Binder design against a Streptomyces DUF3558 protein

The target was a DUF3558 domain-containing protein from Streptomyces.

Target sequence: MTGCSGAAGSSRTGEIPVRDVKAARSDARELSSQLLDLLGLHGKVTENGPGVGVCEGRDSSKYFTIHHPWSVYKVPVPEMKQAMKGLKEQLPEHGWKLVGYGPDKSRSKSLTLRADSTAKQFSVTVKLWEESPSMLHATLGSTCFRAPEGQDVTGEY

Starting minibinder: MTEKEIEKILKEAEKKTAKEAYFTYVDKNKKIKDPKLKNLFHRLYFELIRYNFKKDDDFDFFFFQ

Here is the predicted structure of the unmutated complex.
């Protein structure tokens, strides 16, 4: 799990940060591009950009999250395995804290990397899906942000 | 793609696993041309996936804030 949580009773710094929606989306693009560059894979990449999601229990016109699921495919599985190992080793030098690496609990026991960027308030999960069509899948997600007054959260993509 | 088609896709996604729902999102999202409709689809679909992921502890905690 990622994000800040308040201590029991009160939180001295638990306020939700104000972020321009386009700036938060730009951070997601930059982080995903960094991750893709570190992977060093030369396959096809899904073309969906970061999207704007909601914060549970909050006004969706003012509070938002950023989500960027993307995949690299048409790459041999052994190459993807090596890329994940390389990513694990490189992430700490690039502002990420590794929080998990190993097979997940699913039936497929997919190799999964989890990392947090506290400075950017994003986290990433990278999974290797070996079943056809095989792919290396990344899910980048932010903690909750609040848009500046007057900004239209729903009109941006 | 129309808002009516999106609604149908979302209803069908309720019966998918989280992995199946993601693959559907990737496939359908790329076919949406209107940027505002694309963002609406992203928001609604990810809320649905986030709900379904509560039932799939192994797939993706990062959709739950």
């Amino acid at each position: 799990m990622t994000g800040c949580s308040g201590a029991a009773g009160s939180s001295r710094t638990g306020e939700i940060p104000v972020r321009d929606v386009k700036a938060a989306r730009s951070d997601a693009r930059e982080l995903s591009s960094q991750l893709l560059d570190l992977l060093g894979l030369h396959g096809k990449v899904t073309e969906n950009g970061p999207g704007v999601g909601v914060c549970e229990g909050r006004d969706s016109s003012k509070y938002f999250t950023i989500h960027h699921p993307w995949s690299v495919y048409k790459v041999p599985v052994p190459e993807m395995k090596q890329a994940m190992k390389g990513l694990k080793e490189q992430l700490p030098e690039h502002g990420w804290k590794l929080v998990g690496y190993g097979p997940d609990k699913s039936r497929s026991k997919s190799l999964t990397l989890r990392a947090d960027s506290t400075a950017k308030q994003f986290s990433v999960t990278v999974k290797l899906w070996e079943e056809s069509p095989s792919m290396l899948h990344a899910t980048l997600g932010s903690t909750c942000f609040r848009a500046p007054e007057g900004q239209d959260v729903t009109g941006e993509y | 793609m129309t808002e009516k088609e999106i609604e149908k896709i979302l209803k069908e996604a309720e019966k998918k696993t989280a992995k199946e729902a993601y693959f559907t999102y990737v496939d359908k999202n790329k076919k949406i041309k209107d940027p505002k409709l694309k963002n609406l689809f992203h928001r609604l679909y990810f809320e649905l996936i986030r709900y379904n992921f509560k039932k799939d502890d192994d797939f993706d905690f990062f959709f739950f804030q």

All structures and outcomes here were computed, and none has been tested in the laboratory.

1. H42F was predicted to strengthen binding. In the binder's third helix, H42 had rested against target G51 and H67; phenylalanine kept both contacts and added target V52. Binder R43 gained a hydrogen bond to the backbone of that valine, while binder Y22 lost one to target H137. A larger, nonpolar ring probably suited this strand surface better than imidazole did. The variant became the parent.

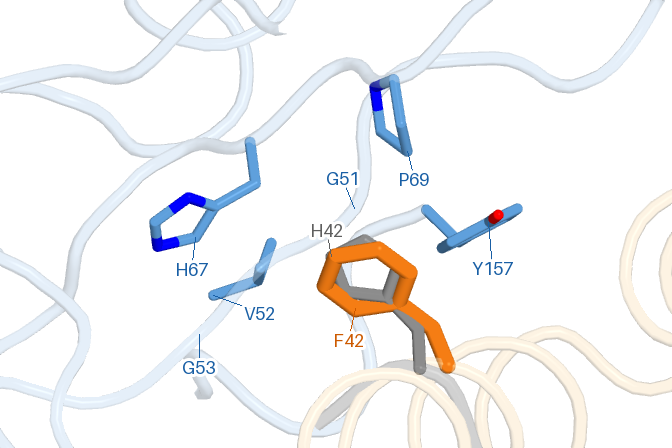
H42F, with the old side chain in gray, the new one in orange, and target residues including G51, V52 and H67 in blue. In every panel, a dashed line is a polar contact in that particular model; the text follows the consensus of the predictions, so the two can differ.

2. With F42A/F61H, predicted affinity fell sharply. Binder F42 had covered target G51, V52 and H67, and F61, in the binder's C-terminal loop, had lain against target K127, W129 and H137. The variant could not be placed reliably on the target. Removing one ring and making the other polar may have weakened two separate patches, though either change could have been responsible.

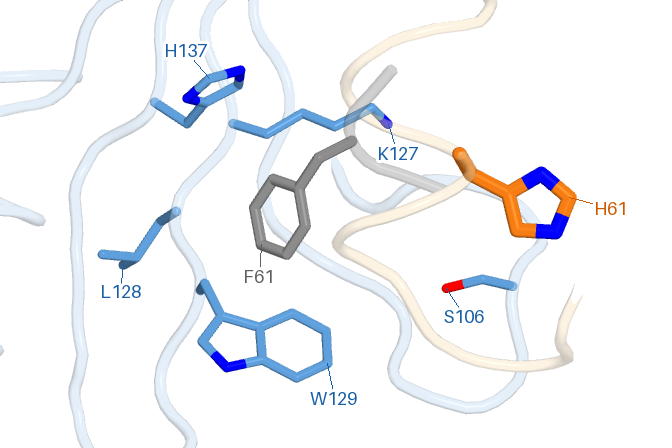
F61H near target K127, W129 and H137, with the variant laid onto the parent's pose.

3. F23L, in the second helix, was disfavored by the calculation. Leucine still touched target M135, as phenylalanine had, but the binder shifted: its Y25 no longer packed against target N48, nor its N39 against target V52. The broad aromatic ring may have helped set the position of the whole binder.

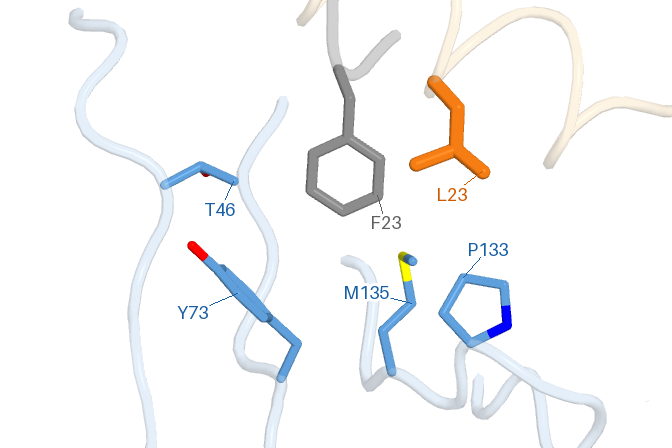
F23L beside target T46, Y73 and M135.

4. K38Y brought a large predicted loss. The lysine, in the third helix, had leaned on target Y157, and with tyrosine no dependable complex emerged. A flexible lysine chain can lie along an aromatic ring, and a bulky, rigid replacement perhaps could not fit the same space.

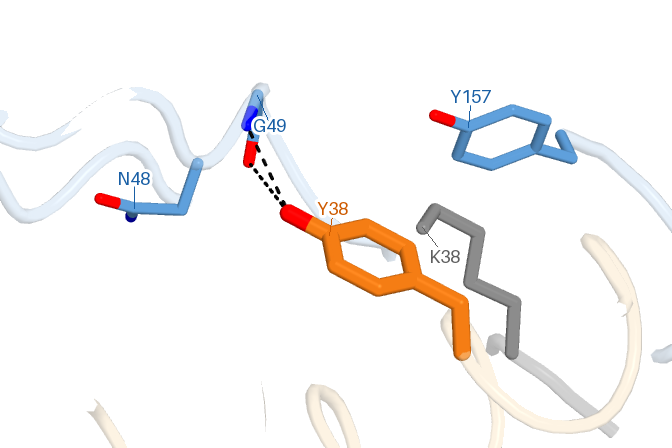
K38Y with target N48, G49 and Y157.

5. N39Y, at the next position, was predicted to weaken binding. Asparagine had touched target V52 and Y157 and hydrogen-bonded to the V52 backbone; tyrosine retained only Y157. The binder moved, costing its N29 and K38 their contacts with target Y157 and its F42 the contact with target V52. New hydrogen bonds elsewhere apparently did not make up for a short amide that could reach the target's backbone.

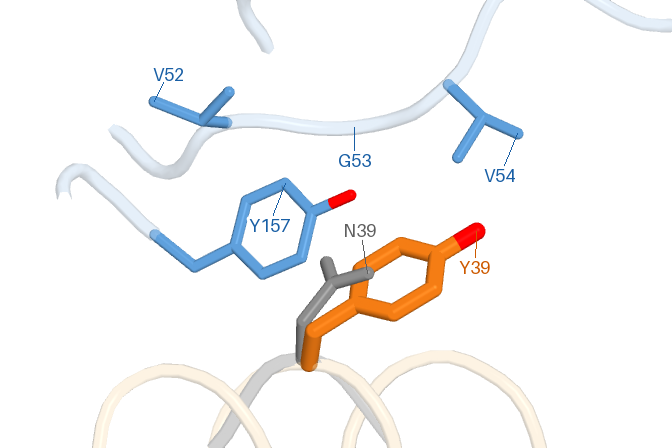
N39Y near target V52 and Y157, with the parent laid onto the new pose.

6. R50N/D57S left predicted affinity about unchanged. Both positions lay in the third helix. Neither arginine nor asparagine at 50 held a consistent target contact, and serine at 57 only grazed target S106 and R107, as aspartate had. Such marginal contacts presumably left little to lose, and the H42F design remained the parent.

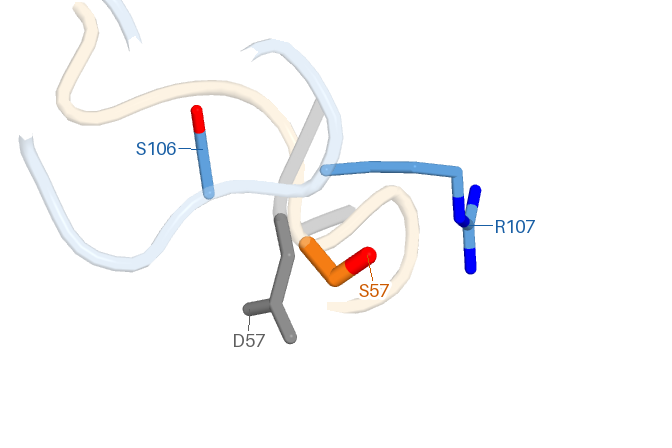
D57S next to target S106 and R107.

7. V26Y was strongly disfavored by the calculation. The valine, in the second helix, had sat against target T46, whereas the variant had no trustworthy placement. The helix probably approached the target too closely here to accommodate a tyrosine.

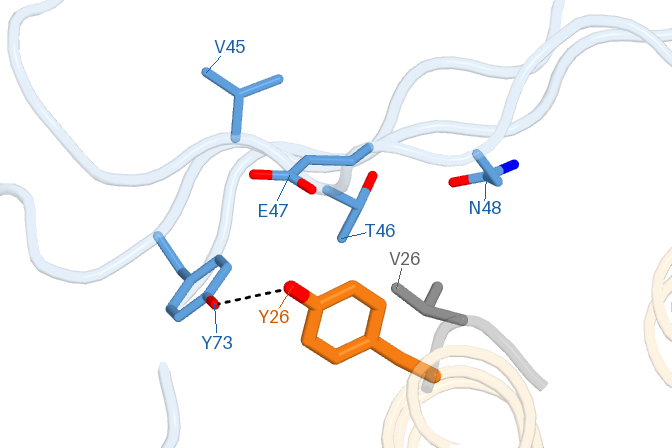
V26Y with target T46, N48 and Y73.

8. Predicted affinity rose with Y22F/D56E. In the second helix, Y22 had hydrogen-bonded to target T46 and S71 and packed against S71 and H137. Phenylalanine gave up those bonds and nestled among target T46, P69, W70 and H137, while binder F23, V26 and P35 picked up target T46, N48 and E156, respectively. Binder E56, in the third helix, merely brushed target R107, where aspartate had made no lasting contact. The contacts suggested improved packing around position 22, but the two changes were never separated. Both were carried forward.

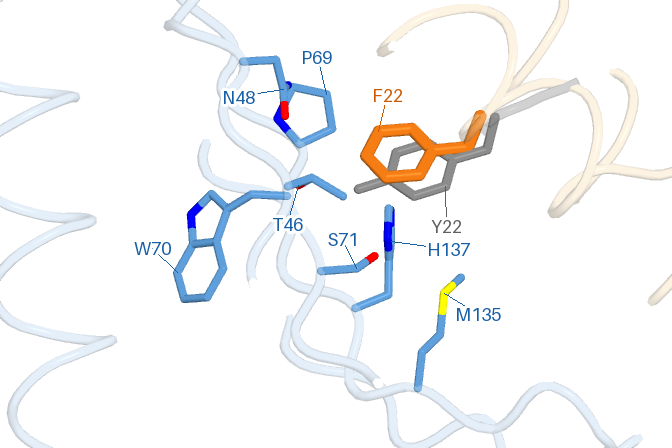
Y22F among target T46, P69, W70, S71 and H137.

9. F22L/Y25R was predicted to be very harmful. Binder F22 had occupied the site formed by target T46, P69, W70 and H137, while Y25, a turn along the helix, had only skimmed target N48 and Y157. No reliable bound arrangement remained. Leucine may have underfilled the aromatic site, although the new charge at 25 could also have contributed.

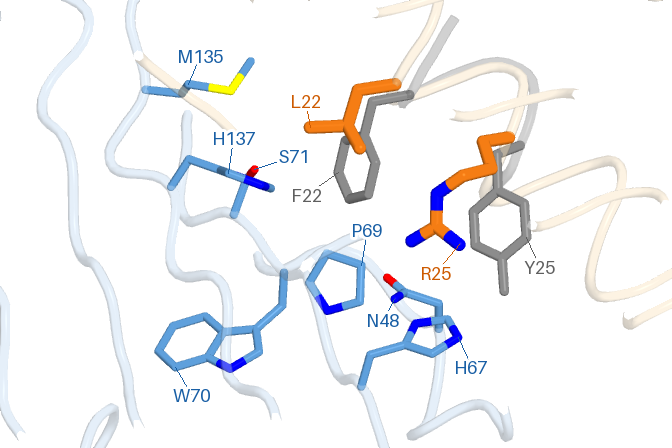
F22L/Y25R with target N48, P69, W70 and H137.

10. F22R/F46Y produced a steep predicted loss. It replaced the same well-packed ring with a charged chain and added a hydroxyl to binder F46, which had met target H67 from the third helix. The variant's position on the target was uncertain. Burying arginine would plausibly be costly, but its effect could not be distinguished from that of F46Y.

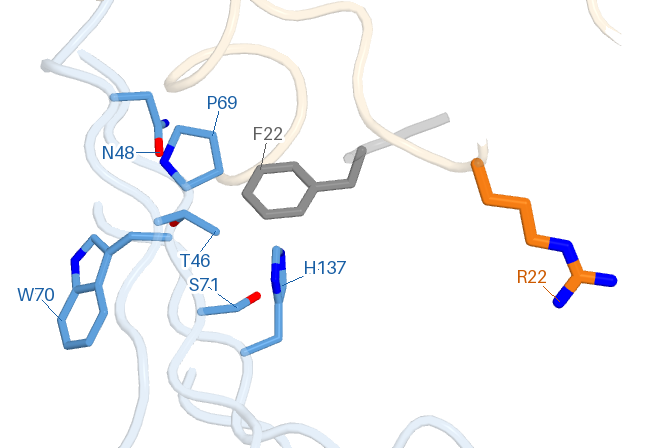
F22R near target T46, P69, W70 and H137, with the variant laid onto the parent's pose.

11. K19Y lowered predicted affinity. From the second helix, lysine had stretched across target W129 and M135 and hydrogen-bonded to the backbone at E131 and P133. Tyrosine kept that packing, added P133 to it and preserved the P133 bond, but lost the bond to E131. Farther off, binder F64 left target G141, S142 and T143, while binder D57 and F61 gained contacts. Lysine's amine seemed better able than a hydroxyl to engage this target loop.

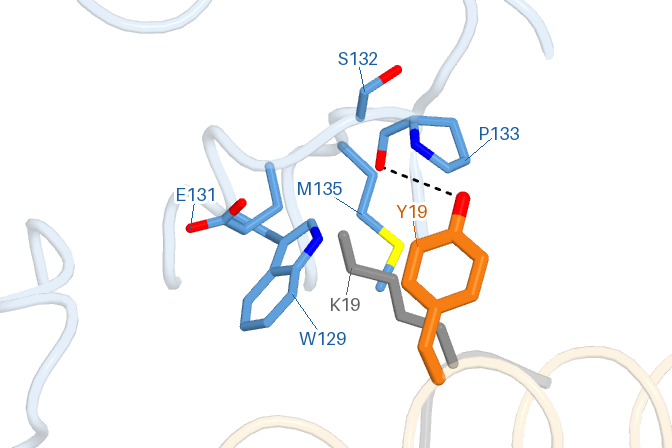
K19Y beside target W129, E131, P133 and M135.

12. R43K, in the third helix, was predicted to be harmful. Arginine had lightly touched target V52, G53, V54 and S60, whereas lysine settled against G53; binder F64 again lost target G141, S142 and T143. Since the charge was preserved, arginine's reach or its flat guanidinium group may have mattered, but the local contacts did not clearly explain the result.

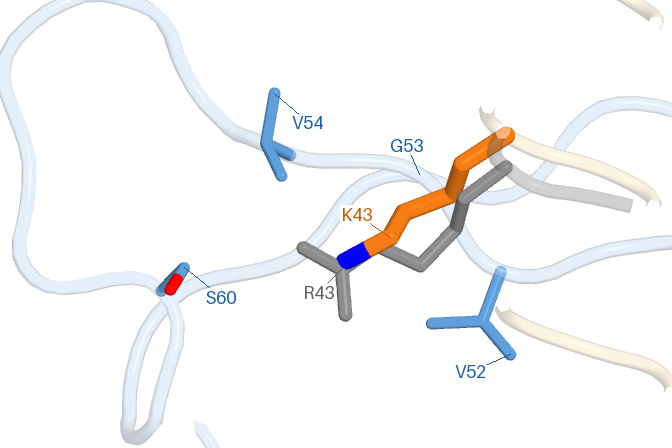
R43K with target V52, G53, V54 and S60.

13. F23N was predicted to weaken binding greatly. In this parent, F23 had spanned target T46, Y73 and M135, and asparagine scarcely reached M135. The binder shifted, its V26 parting from target N48 and its F64 from target G141 and S142, despite some new contacts along the third helix. Together with the milder loss for leucine, this suggested that position 23 needed both size and nonpolar surface.

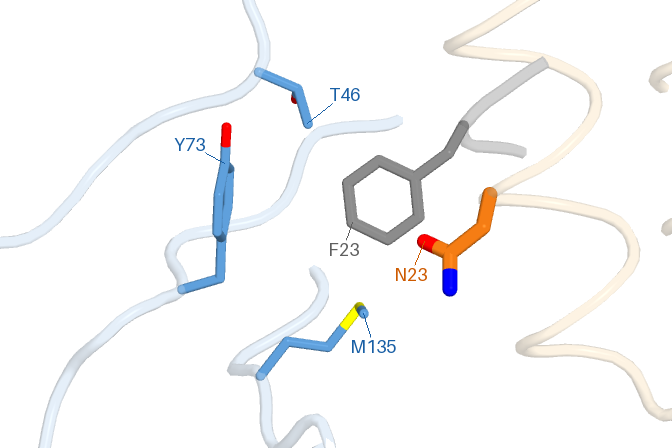
F23N facing target T46, Y73 and M135.

14. D57T, at the end of the third helix, gave a predicted gain. Aspartate had hydrogen-bonded to the backbone of target R107 and S108. Threonine instead lay against target W129 and bonded through its own backbone to target K127. Binder D58 gained a bond to the backbone of target K105, although it also approached the like charge of target D104. Binder P35 and F64 lost contacts, so those were evidently dispensable here. Because serine at 57 had brought no gain alongside R50N, threonine's methyl group and the local rearrangement may have mattered more than removing the charge. This variant became the parent.

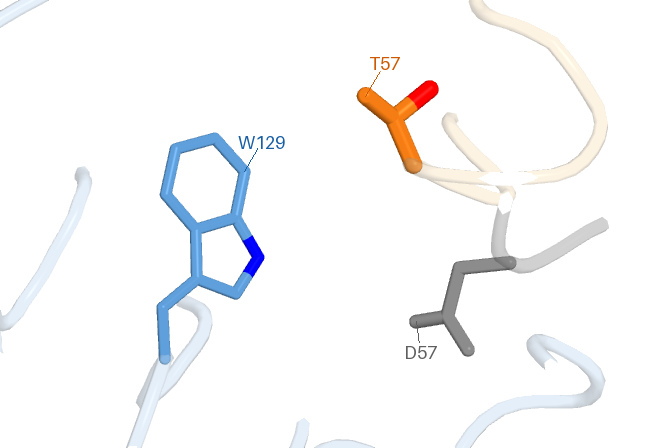
D57T beside target W129, with the previous parent laid onto the new pose.

15. Predicted affinity fell steeply with F59E. In the binder's C-terminal loop, F59 had covered target K127, W129 and H137; glutamate made only a salt bridge to K127. Contacts changed elsewhere too, including loss of the salt bridge that binder R50 formed with target E56 in this parent. An ion pair was apparently a poor substitute for a ring on this largely aromatic patch.

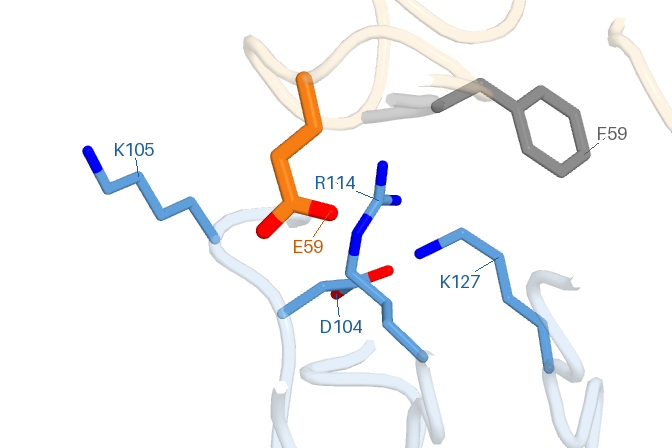
F59E near target D104, K105, R114 and K127, with the parent laid onto the new pose.

16. The calculation heavily disfavored F22H. Histidine kept target W70 and H137, added M135 and S71, and hydrogen-bonded to S71, but gave up T46 and P69. Binder V26 also lost target N48. Tyrosine had likewise bonded to S71, so nonpolar packing toward target T46 and P69 seemed more valuable at this position than that hydrogen bond.

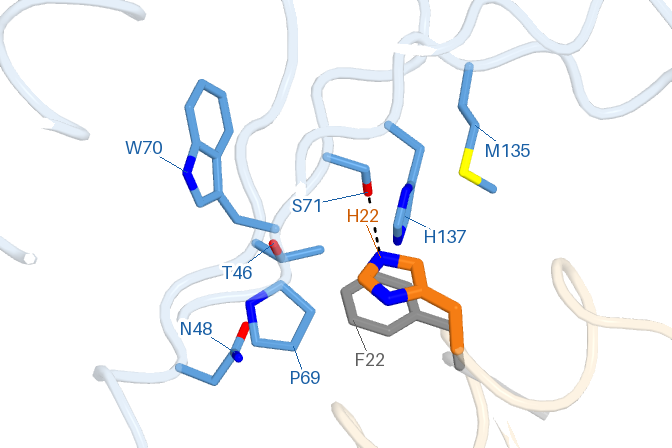
F22H among target T46, P69, W70, S71 and H137.

17. F62L resulted in a large predicted loss. The loop phenylalanine had reached target S123, while leucine found no stable contact. Binder F42 also lost target P69, and binder R50 its salt bridge to target E56. The local contact alone hardly explained so large an effect; the ring may have helped hold the loop in place.

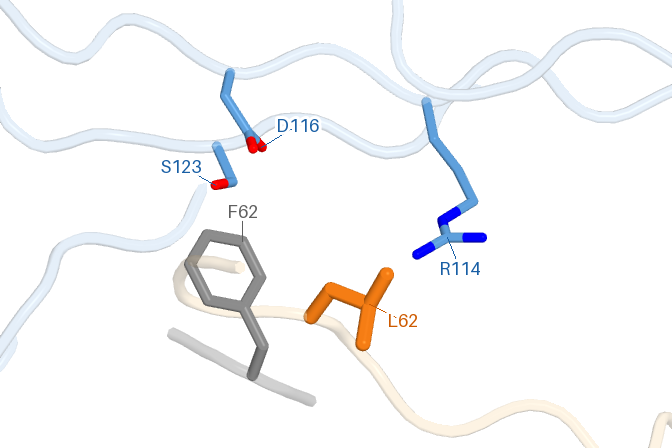
F62L with target R114, D116 and S123.

The best design was variant 14, carrying Y22F/H42F/D56E/D57T. It was predicted to bind far more strongly than the starting design, and its interface was modelled with confidence.

Final sequence: MTEKEIEKILKEAEKKTAKEAFFTYVDKNKKIKDPKLKNLFFRLYFELIRYNFKKETDFDFFFFQ

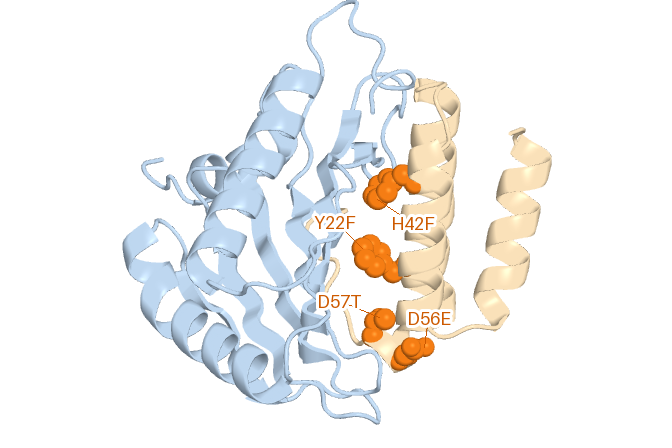
The final complex, with the target in pale blue, the binder in pale orange and the side chains that differ from the start as orange spheres.

The predictions favored a binder that laid phenylalanines across the target's strands. In the second helix, F22 fitted among target T46, P69, W70 and H137, and F23 covered target T46, Y73 and M135. In the third, F42 lay over target G51, V52, H67 and P69. From the loop, F59 met target K127, W129 and H137, and F62 reached target S123. Around these rings, the calculation preferred compact residues at binder V26 and T57, a flexible K38 against target Y157, and side chains able to hydrogen-bond to the target's backbone at binder K19, N39 and R43. It disfavored making the rings smaller, polar or charged, even when that added a hydrogen bond or salt bridge. It also disfavored extra aromatic bulk around them: tyrosine at binder position 19, 26, 38 or 39 was predicted to weaken binding each time.